The target is a UPF0033 domain-containing protein from Eubacteriales, possibly one domain of it: MNRLDCFGDICPIPLLKMQNEIKHLNKGESFQMVVDHSCVIESIKENLKKSTLIYEIDEVLNGVWEITITKV

The starting design is an 89-residue minibinder: SEEALQRRLRELLRRLVAEKGKSKEEVREELREFLEEMFEEMKEEGESVVTVEVPLPTSTLFIVMNPFDEEKISAAAAVIAQEVIAAQQ

This is the structural model for those sequences.
């Protein structure tokens, strides 16, 4: 499973990395992203409304989020 | 409204996690019935995309679905049921 390191990245960079990874994702496959800005989380949620998929957001440390995205 | 349905889902999930005597199949069936009802309401409201928000003990699961894709409702119910059973531990 691929893992995108987006520490320190601000919009739109994490979103662009996410969109590129989704293009290559096959049905049933997943990848993870790590982000450290809450505004990135909101941008990701809004963008993901455009695609039928499952994602899970876990605040693994205070102010650090891990997002797992799975194509269905 | 979608907000009202999300509140009802959160309440349903809280009860299902607390009710430790149910099998995974029973949990899945209750979830499937709720999701079908929710999606029928969303279709009546003209929505083409629904995001189902599932709070878990340490994370939050988001399922983005087309409410007209009925085949995906059962799959979503199964995913959520597994998380409910895991949360009972």
């Amino acid at each position: 499973m691929n893992r995108l390191d987006c520490f320190g990245d601000i919009c739109p960079i994490p979103l662009l990395k996410m969109q590129n990874e989704i293009k290559h994702l096959n049905k049933g496959e997943s990848f993870q992203m790590v982000v450290d800005h809450s505004c990135v989380i909101e941008s990701i949620k809004e963008n993901l409304k455009k695609s039928t998929l499952i994602y899970e957001i876990d605040e693994v440390l205070n102010g650090v989020w891990e997002i797992t995205i799975t194509k269905v | 409204s979608e907000e009202a349905l999300q509140r009802r889902l959160r309440e349903l999930l809280r009860r299902l996690v607390a009710e430790k005597g149910k099998s995974k199949e029973e949990v899945r069936e209750e979830l499937r019935e709720f999701l079908e009802e929710m999606f029928e309401e969303m279709k009546e409201e003209g929505e083409s995309v629904v995001t189902v928000e599932v709070p878990l003990p340490t994370s939050t699961l988001f399922i983005v679905m087309n409410p007209f894709d009925e085949e995906k409702i059962s799959a979503a119910a199964a995913v959520i049921a597994q998380e409910v059973i895991a949360a009972q531990q």

The site on the target comprises helix residues K45, L48 and K49, a strand running from T52 to D58, another strand residue, T70, and loop residues K50, S51 and V72. All structures and outcomes here come from computation, and none from experiment. Each variant makes replacements in the binder and is compared with the reference, the best design so far.

## T58S

Binder T58 lies in a loop, with unknown contacts because the starting design cannot be placed reliably on the target. Would T58S be a step backward?

Yes, predicted binding worsens. The variant cannot be placed either, so no contact explains the difference.

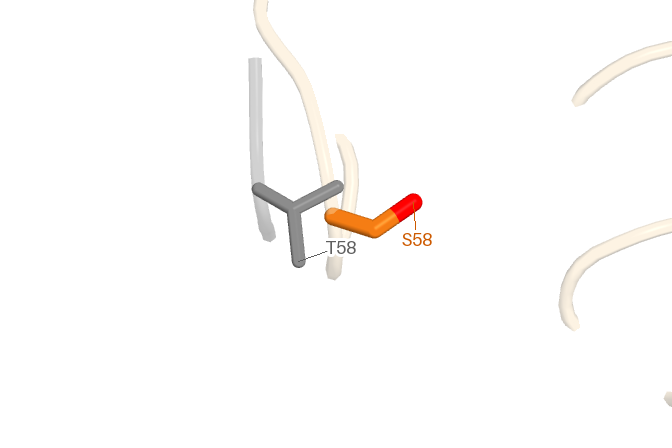
T58S, with the old side chain gray and the new one orange; target residues are blue in close-ups, but none is near enough here. Dashes in these pictures mark polar contacts in a single prediction; some don't hold up in repeat predictions, and the text doesn't count them.

## P55D and S59G

Binder P55 is in the first strand and S59 in the second, both without known contacts. Does binding drop with P55D and S59G together?

No, it is predicted to climb steeply, and this variant becomes the reference. A defined complex appears, with the G59 backbone hydrogen-bonded to target E56, while D55 makes no lasting target contact. Removing proline may regularize the first strand, and glycine may let the second adjust to the target, but neither replacement can be credited alone.

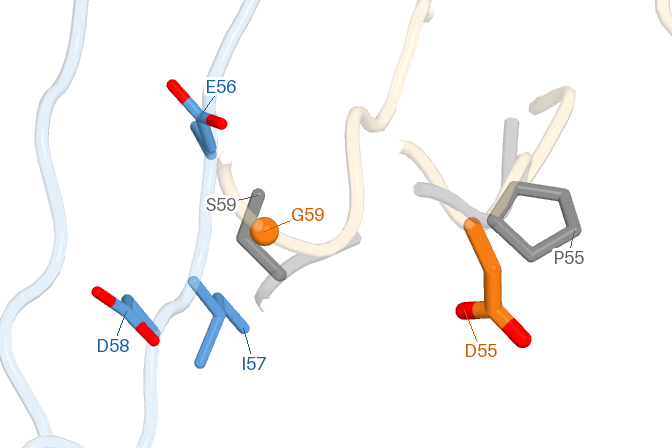
S59G and P55D, with target E56, I57 and D58.

## D69Y

Binder loop residue D69 rests against target T52 and hydrogen-bonds to both its side chain and its backbone. Which direction does affinity move with D69Y?

Sharply downward, in the prediction. The binder no longer has a dependable placement. A short carboxylate suits these polar partners, and a bulky tyrosine probably cannot reproduce its geometry.

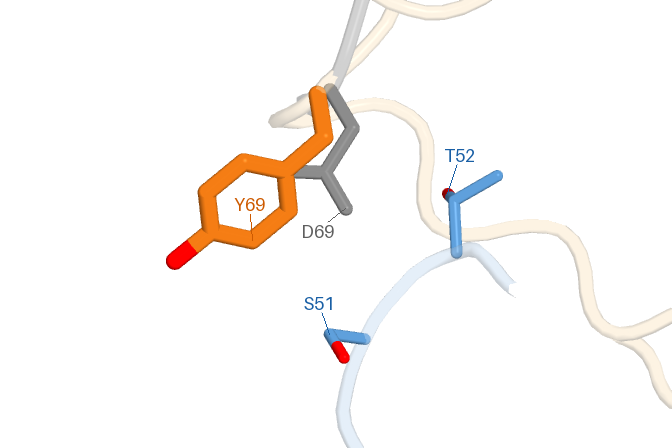
D69Y laid onto the reference pose, with target S51 and T52.

## F62I

In the binder's second strand, F62 lies against target K45, Y55 and I57 and shares a backbone hydrogen bond with Y55. Should F62I go into an affinity-maturation round?

No, it is expected to undermine binding badly. Isoleucine keeps the backbone bond and the contacts with Y55 and I57, but loses K45. Binder E53 gains a salt bridge to that lysine, while binder V49, V64 and N66 lose contacts with target K49, Y55 and K50, respectively. A branched side chain seems to cover this patch less well than a flat ring.

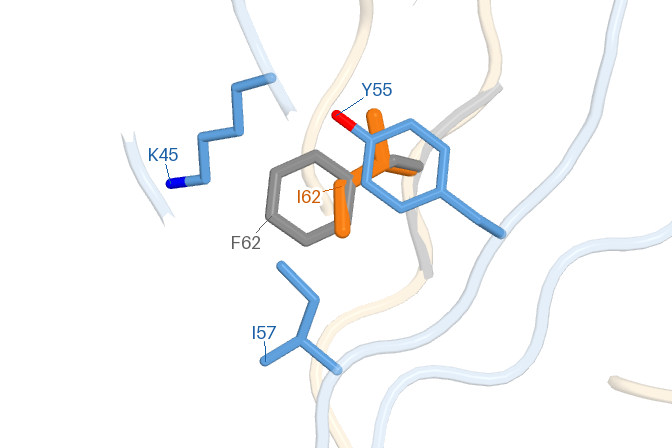
F62I, with target K45, Y55 and I57.

## T58Y

In the reference, binder T58 hydrogen-bonds to target E56. Does T58Y leave binding intact?

No, it severely impairs modelled binding, and no clear docking remains. Tyrosine also has a hydroxyl, but likely holds it too far from the backbone to make the same bond. Since serine also fares worse, albeit in the starting design, threonine's shape may matter along with its hydroxyl.

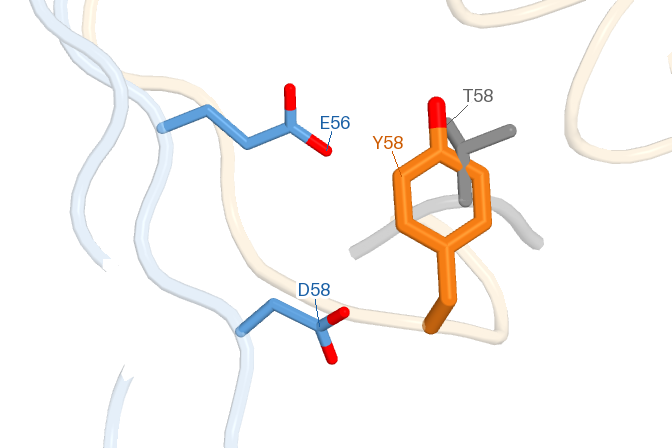
T58Y, with target E56 and D58.

## T51K

Binder T51, in the first strand, only grazes target K49. Would T51K be a step backward?

Yes, predicted binding worsens greatly, and the complex becomes uncertain. The new lysine may repel target K49, or the strand may miss threonine, which favors an extended backbone.

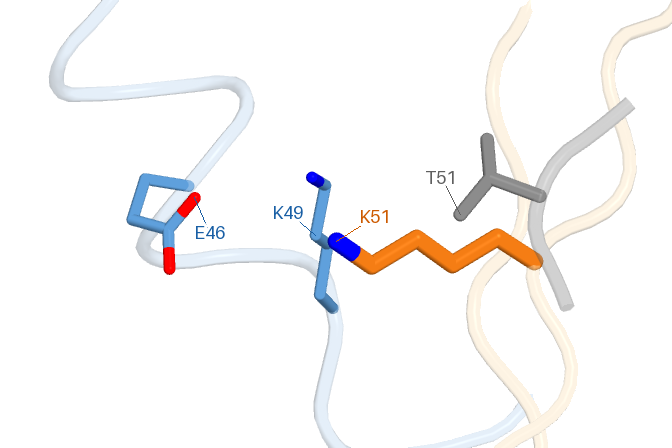
T51K laid onto the reference pose, with target E46 and K49.

## L61Y and K72Y

Binder L61, in the second strand, contacts target I54, while binder K72, in the third helix, leans on target T52 and V72. Judge the variant with L61Y and K72Y: does binding drop?

Yes, computed binding drops heavily, leaving no trustworthy arrangement to inspect. Either ring could crowd the interface, and their effects cannot be separated.

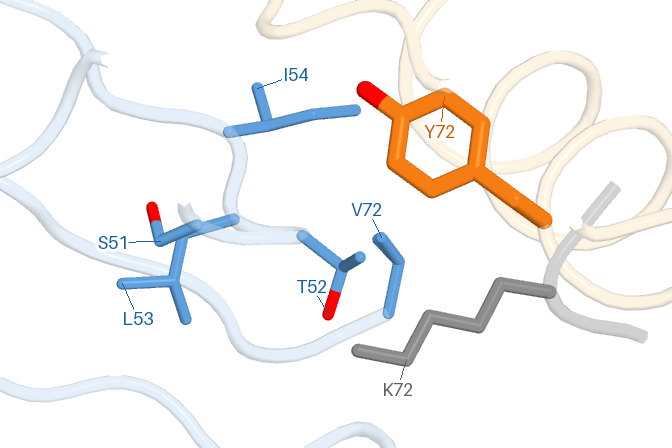
K72Y, with target S51, T52, L53, I54 and V72.

## A75V

A75, in the binder's third helix, sits against the target's terminal V72. Which way does affinity move with A75V?

Predicted affinity moves far downward, and the binder's position becomes unclear. Although valine is hydrophobic like its partner, its branching may need more room than is available, and it suits a helix less well than alanine.

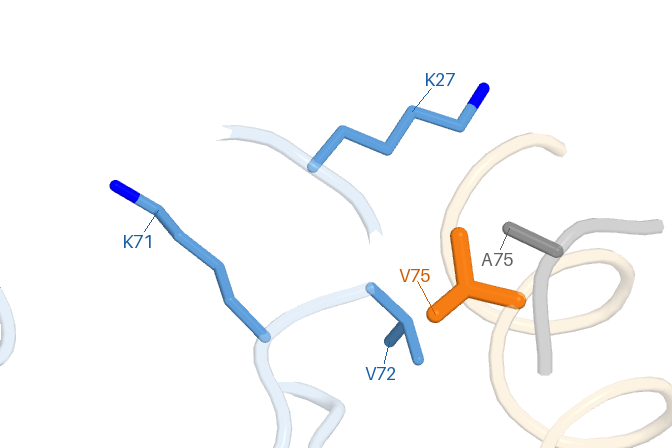
A75V laid onto the reference pose, with target K27, K71 and V72.

## F62W and D69Q

Binder F62 covers target K45, Y55 and I57, and binder D69 hydrogen-bonds to target T52. Do F62W and D69Q belong in an affinity-maturation round?

No, together they are predicted to weaken binding greatly, and no convincing complex forms. Tryptophan may be too large, or the longer, neutral glutamine may miss the bonds to T52. Either could be responsible.

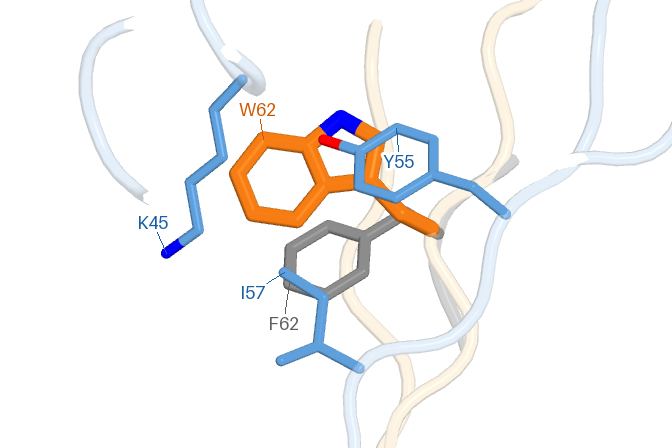
F62W laid onto the reference pose, with target K45, Y55 and I57.

## A75F and V79M

On the binder's third helix, A75 touches target V72, and V79, one turn along, nestles against target I54, T70 and V72. Do A75F and V79M leave binding intact?

No, they greatly impair computed binding, and the binder has no settled position. Phenylalanine may overfill the space at position 75, which would agree with the result for A75V, though the longer methionine could also disturb the fit.

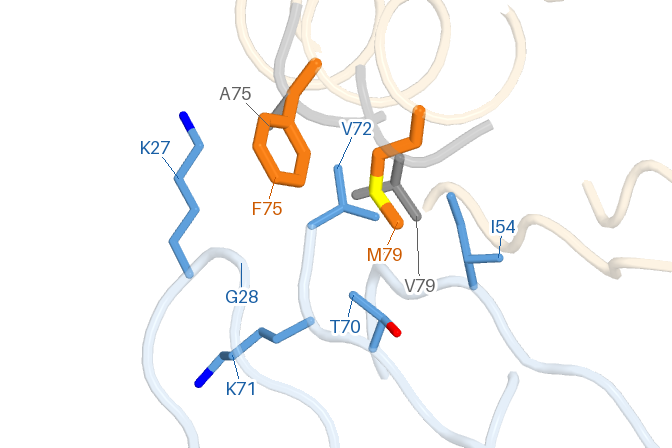
A75F and V79M, with target residues including I54, T70, K71 and V72.

## F62D

The ring of binder F62 meets a positive target residue, K45, as well as Y55 and I57. Would F62D be a step backward?

Yes, modelled binding becomes much worse, with no reliable placement. Aspartate could in principle pair with the lysine, but it probably sacrifices the nonpolar packing and puts a charge against a hydrophobic surface.

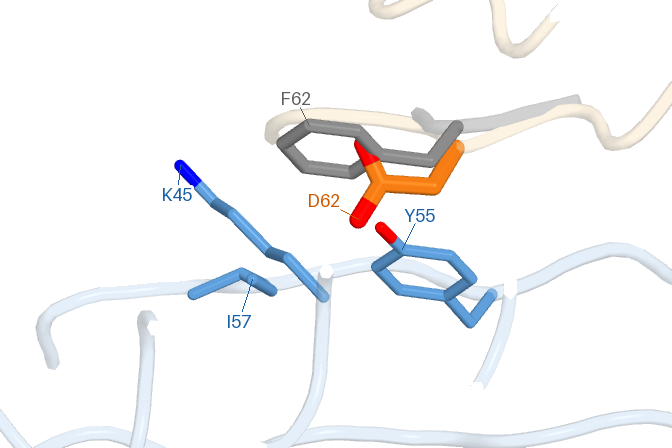
F62D laid onto the reference pose, with target K45, Y55 and I57.

## F62Y

Binder F62 spans target K45 in the helix and target Y55 and I57 in the strand. Judge the F62Y variant: does binding drop?

No, predicted binding climbs, and F62Y joins P55D and S59G in the reference. Tyrosine keeps all three packing partners and the backbone bond to Y55, and adds a hydrogen bond to K45. The likely advantage is a ring of the same shape with a polar tip that can reach the lysine's amine.

Nearby contacts shift too. Binder M65 now meets target T52, and binder N66 rests on target K50 while moving a hydrogen bond from that residue's backbone to the backbone of K49. Binder V49 and V64 lose their packing against target K49 and Y55, respectively.

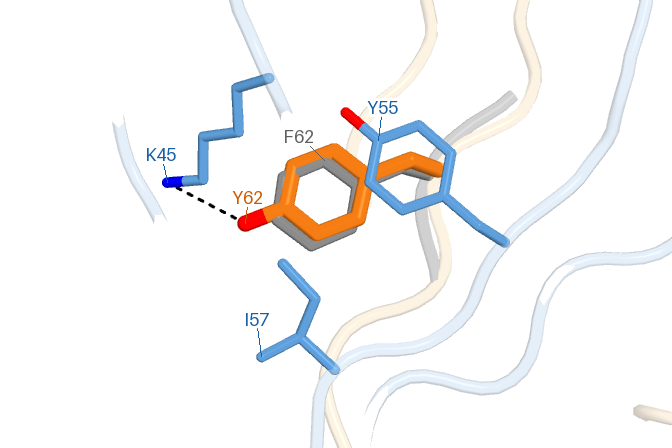
F62Y, with target K45, Y55 and I57.

## L61T

Next to the new tyrosine, binder L61 lies against target I54. Which direction does affinity move with L61T?

It is expected to move steeply downward, and the complex is no longer well defined. Threonine suits a strand, but it is shorter and more polar than leucine and probably covers I54 poorly. Taken with the variant containing L61Y, this suggests a preference for a medium-sized aliphatic side chain.

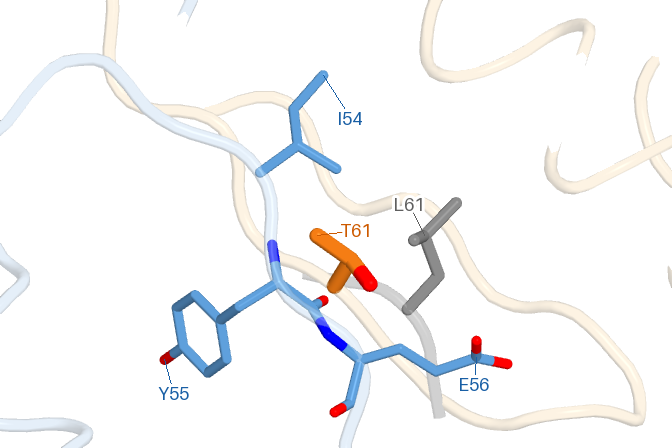
L61T laid onto the reference pose, with target I54, Y55 and E56.

## Y62R

Binder Y62 hydrogen-bonds to target K45 and presses against it, Y55 and I57. Should Y62R go into an affinity-maturation round?

No, it appears to undermine computed binding severely, and the docking becomes doubtful. Arginine is long and can form hydrogen bonds, but it lacks the aromatic ring and would bring a positive charge near target K45, which probably repels it.

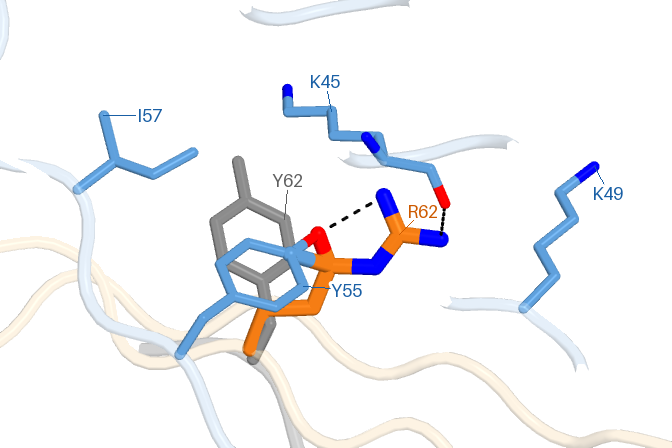
Y62R, with target K45, K49, Y55 and I57.

## N66Y

Binder loop residue N66 hydrogen-bonds to the backbone of target K49 and rests on K50, while its own backbone bonds to target S51 and T52. Does N66Y leave binding intact?

No, it impairs predicted binding. Tyrosine retains the K50 contact and both bonds made by its backbone, but the bond to K49 disappears, as does one from the backbone of binder P67 to target T52. The compact amide of asparagine seems better suited than a ring to reaching the backbone at the end of the target's helix.

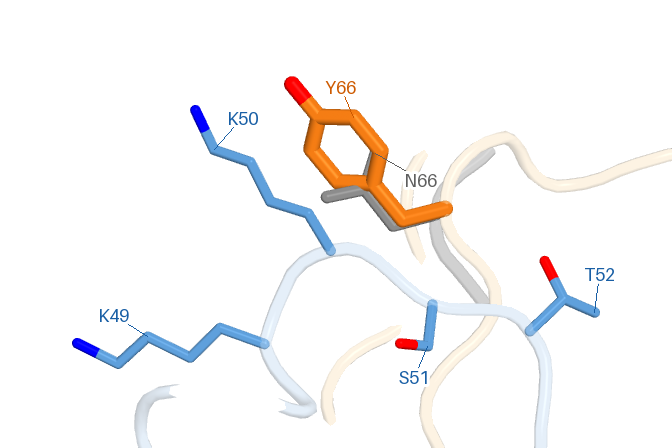
N66Y, with target K49, K50, S51 and T52.

## T60I and L61F

In the binder's second strand, T60 pairs backbone to backbone with target I57, and L61 contacts target I54. Would T60I and L61F be a step backward?

Yes, a long one for modelled binding. F61 reaches target I54 and E56, but I60 loses the backbone bond and only brushes target Y55, E56 and I57. The hydrogen bonds from binder T58 and G59 to target E56, and from binder Y62 to target K45, also vanish. Binder V64 gains packing with target L53 and Y55, and binder K72 with target T52, apparently without making up the loss. The added bulk may pry this end of the strand away, though neither replacement can be blamed alone.

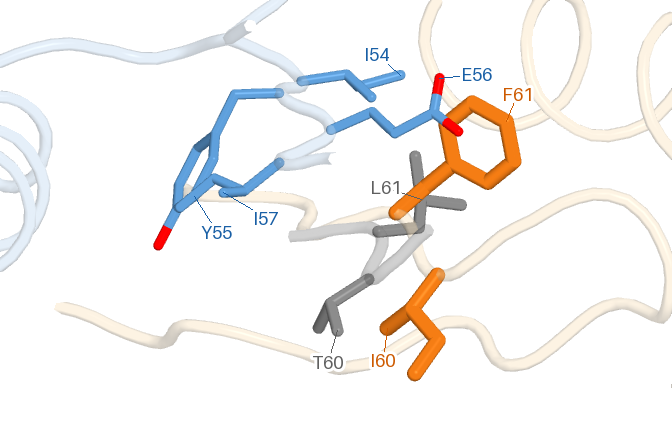
L61F and T60I, with target I54, Y55, E56 and I57.

## A76G and I80L

In the binder's third helix, A76 lightly touches target I54 and V72, and I80 sits against I54. Judge the variant with A76G and I80L: does binding drop?

Yes, it drops sharply in the prediction, and the binder cannot be positioned with confidence. Glycine may loosen the helix, or leucine may present the wrong shape to I54 despite matching isoleucine in size. The two effects cannot be told apart.

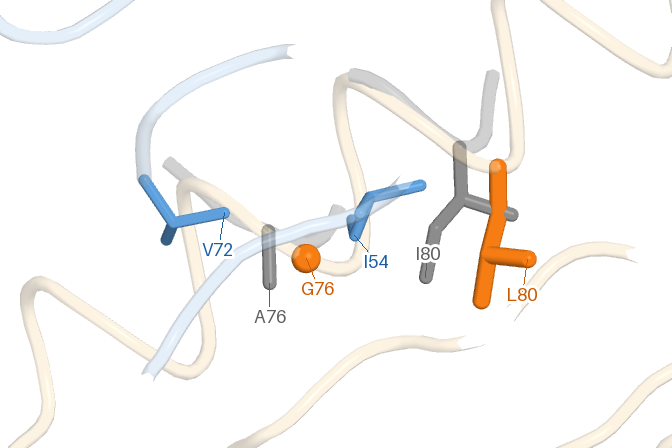
A76G and I80L laid onto the reference pose, with target I54 and V72.

## N66D and K72D

Binder N66 engages target K49 through T52, and binder K72 now leans on target V72 and hydrogen-bonds to its backbone. Which way does affinity move with N66D and K72D?

Computed affinity moves far downward. Both positions lose their hydrogen bonds: D66 merely skims target T52, and D72 skims target K27, T52 and V72. Binder M65 and P67 also let go of T52, while binder V64 gains contacts with target S51 and T52.

Acidic residues might seem a good match for a lysine-rich site, but a charged aspartate side chain cannot donate a hydrogen bond as asparagine and lysine can. D72 may also be repelled by the carboxylate that ends the modelled target chain. Either replacement could account for the loss.

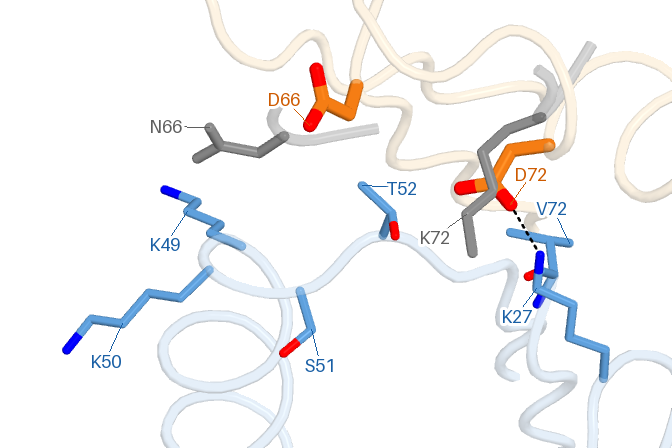
N66D and K72D, with target K27, K49, K50, S51, T52 and V72.

## The best design and what the target favors

The best design carries P55D, S59G and F62Y and is predicted to bind far better than the start: SEEALQRRLRELLRRLVAEKGKSKEEVREELREFLEEMFEEMKEEGESVVTVEVDLPTGTLYIVMNPFDEEKISAAAAVIAQEVIAAQQ

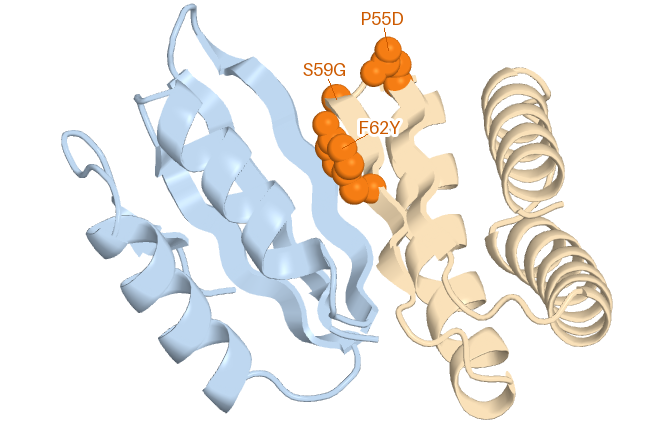
The whole final complex, with the target pale blue, the binder pale orange and the side chains that differ from the start as orange spheres.

The predictions favor a binder whose second strand pairs with the target's strand. Backbone hydrogen bonds join binder T60, Y62 and V64 to target I57, Y55 and L53, respectively, and continue from binder N66 to target S51. At binder position 62, tyrosine does best, followed by phenylalanine, probably because a single ring covers the patch and a hydroxyl reaches target K45. Isoleucine, aspartate and arginine all fare much worse.

Compact polar side chains are favored at the ends of this strand: binder T58 for target E56, and binder N66 for the backbone of target K49. Binder D55 and G59 are favored as a pair. Binder D69 is also worth keeping, although its bonds to target T52 are not among the final design's contacts.

Target I54 calls for aliphatic partners, supplied by binder L61, I63, V79 and I80. Target V72 is best matched by a small alanine at binder position 75, with binder K72 bonding to its backbone. The predictions argue against extra bulk at these close contacts, against a positive charge at binder positions 51 and 62 near the target's lysines, and against trading hydrogen-bond donors for acids simply because the site carries positive charge.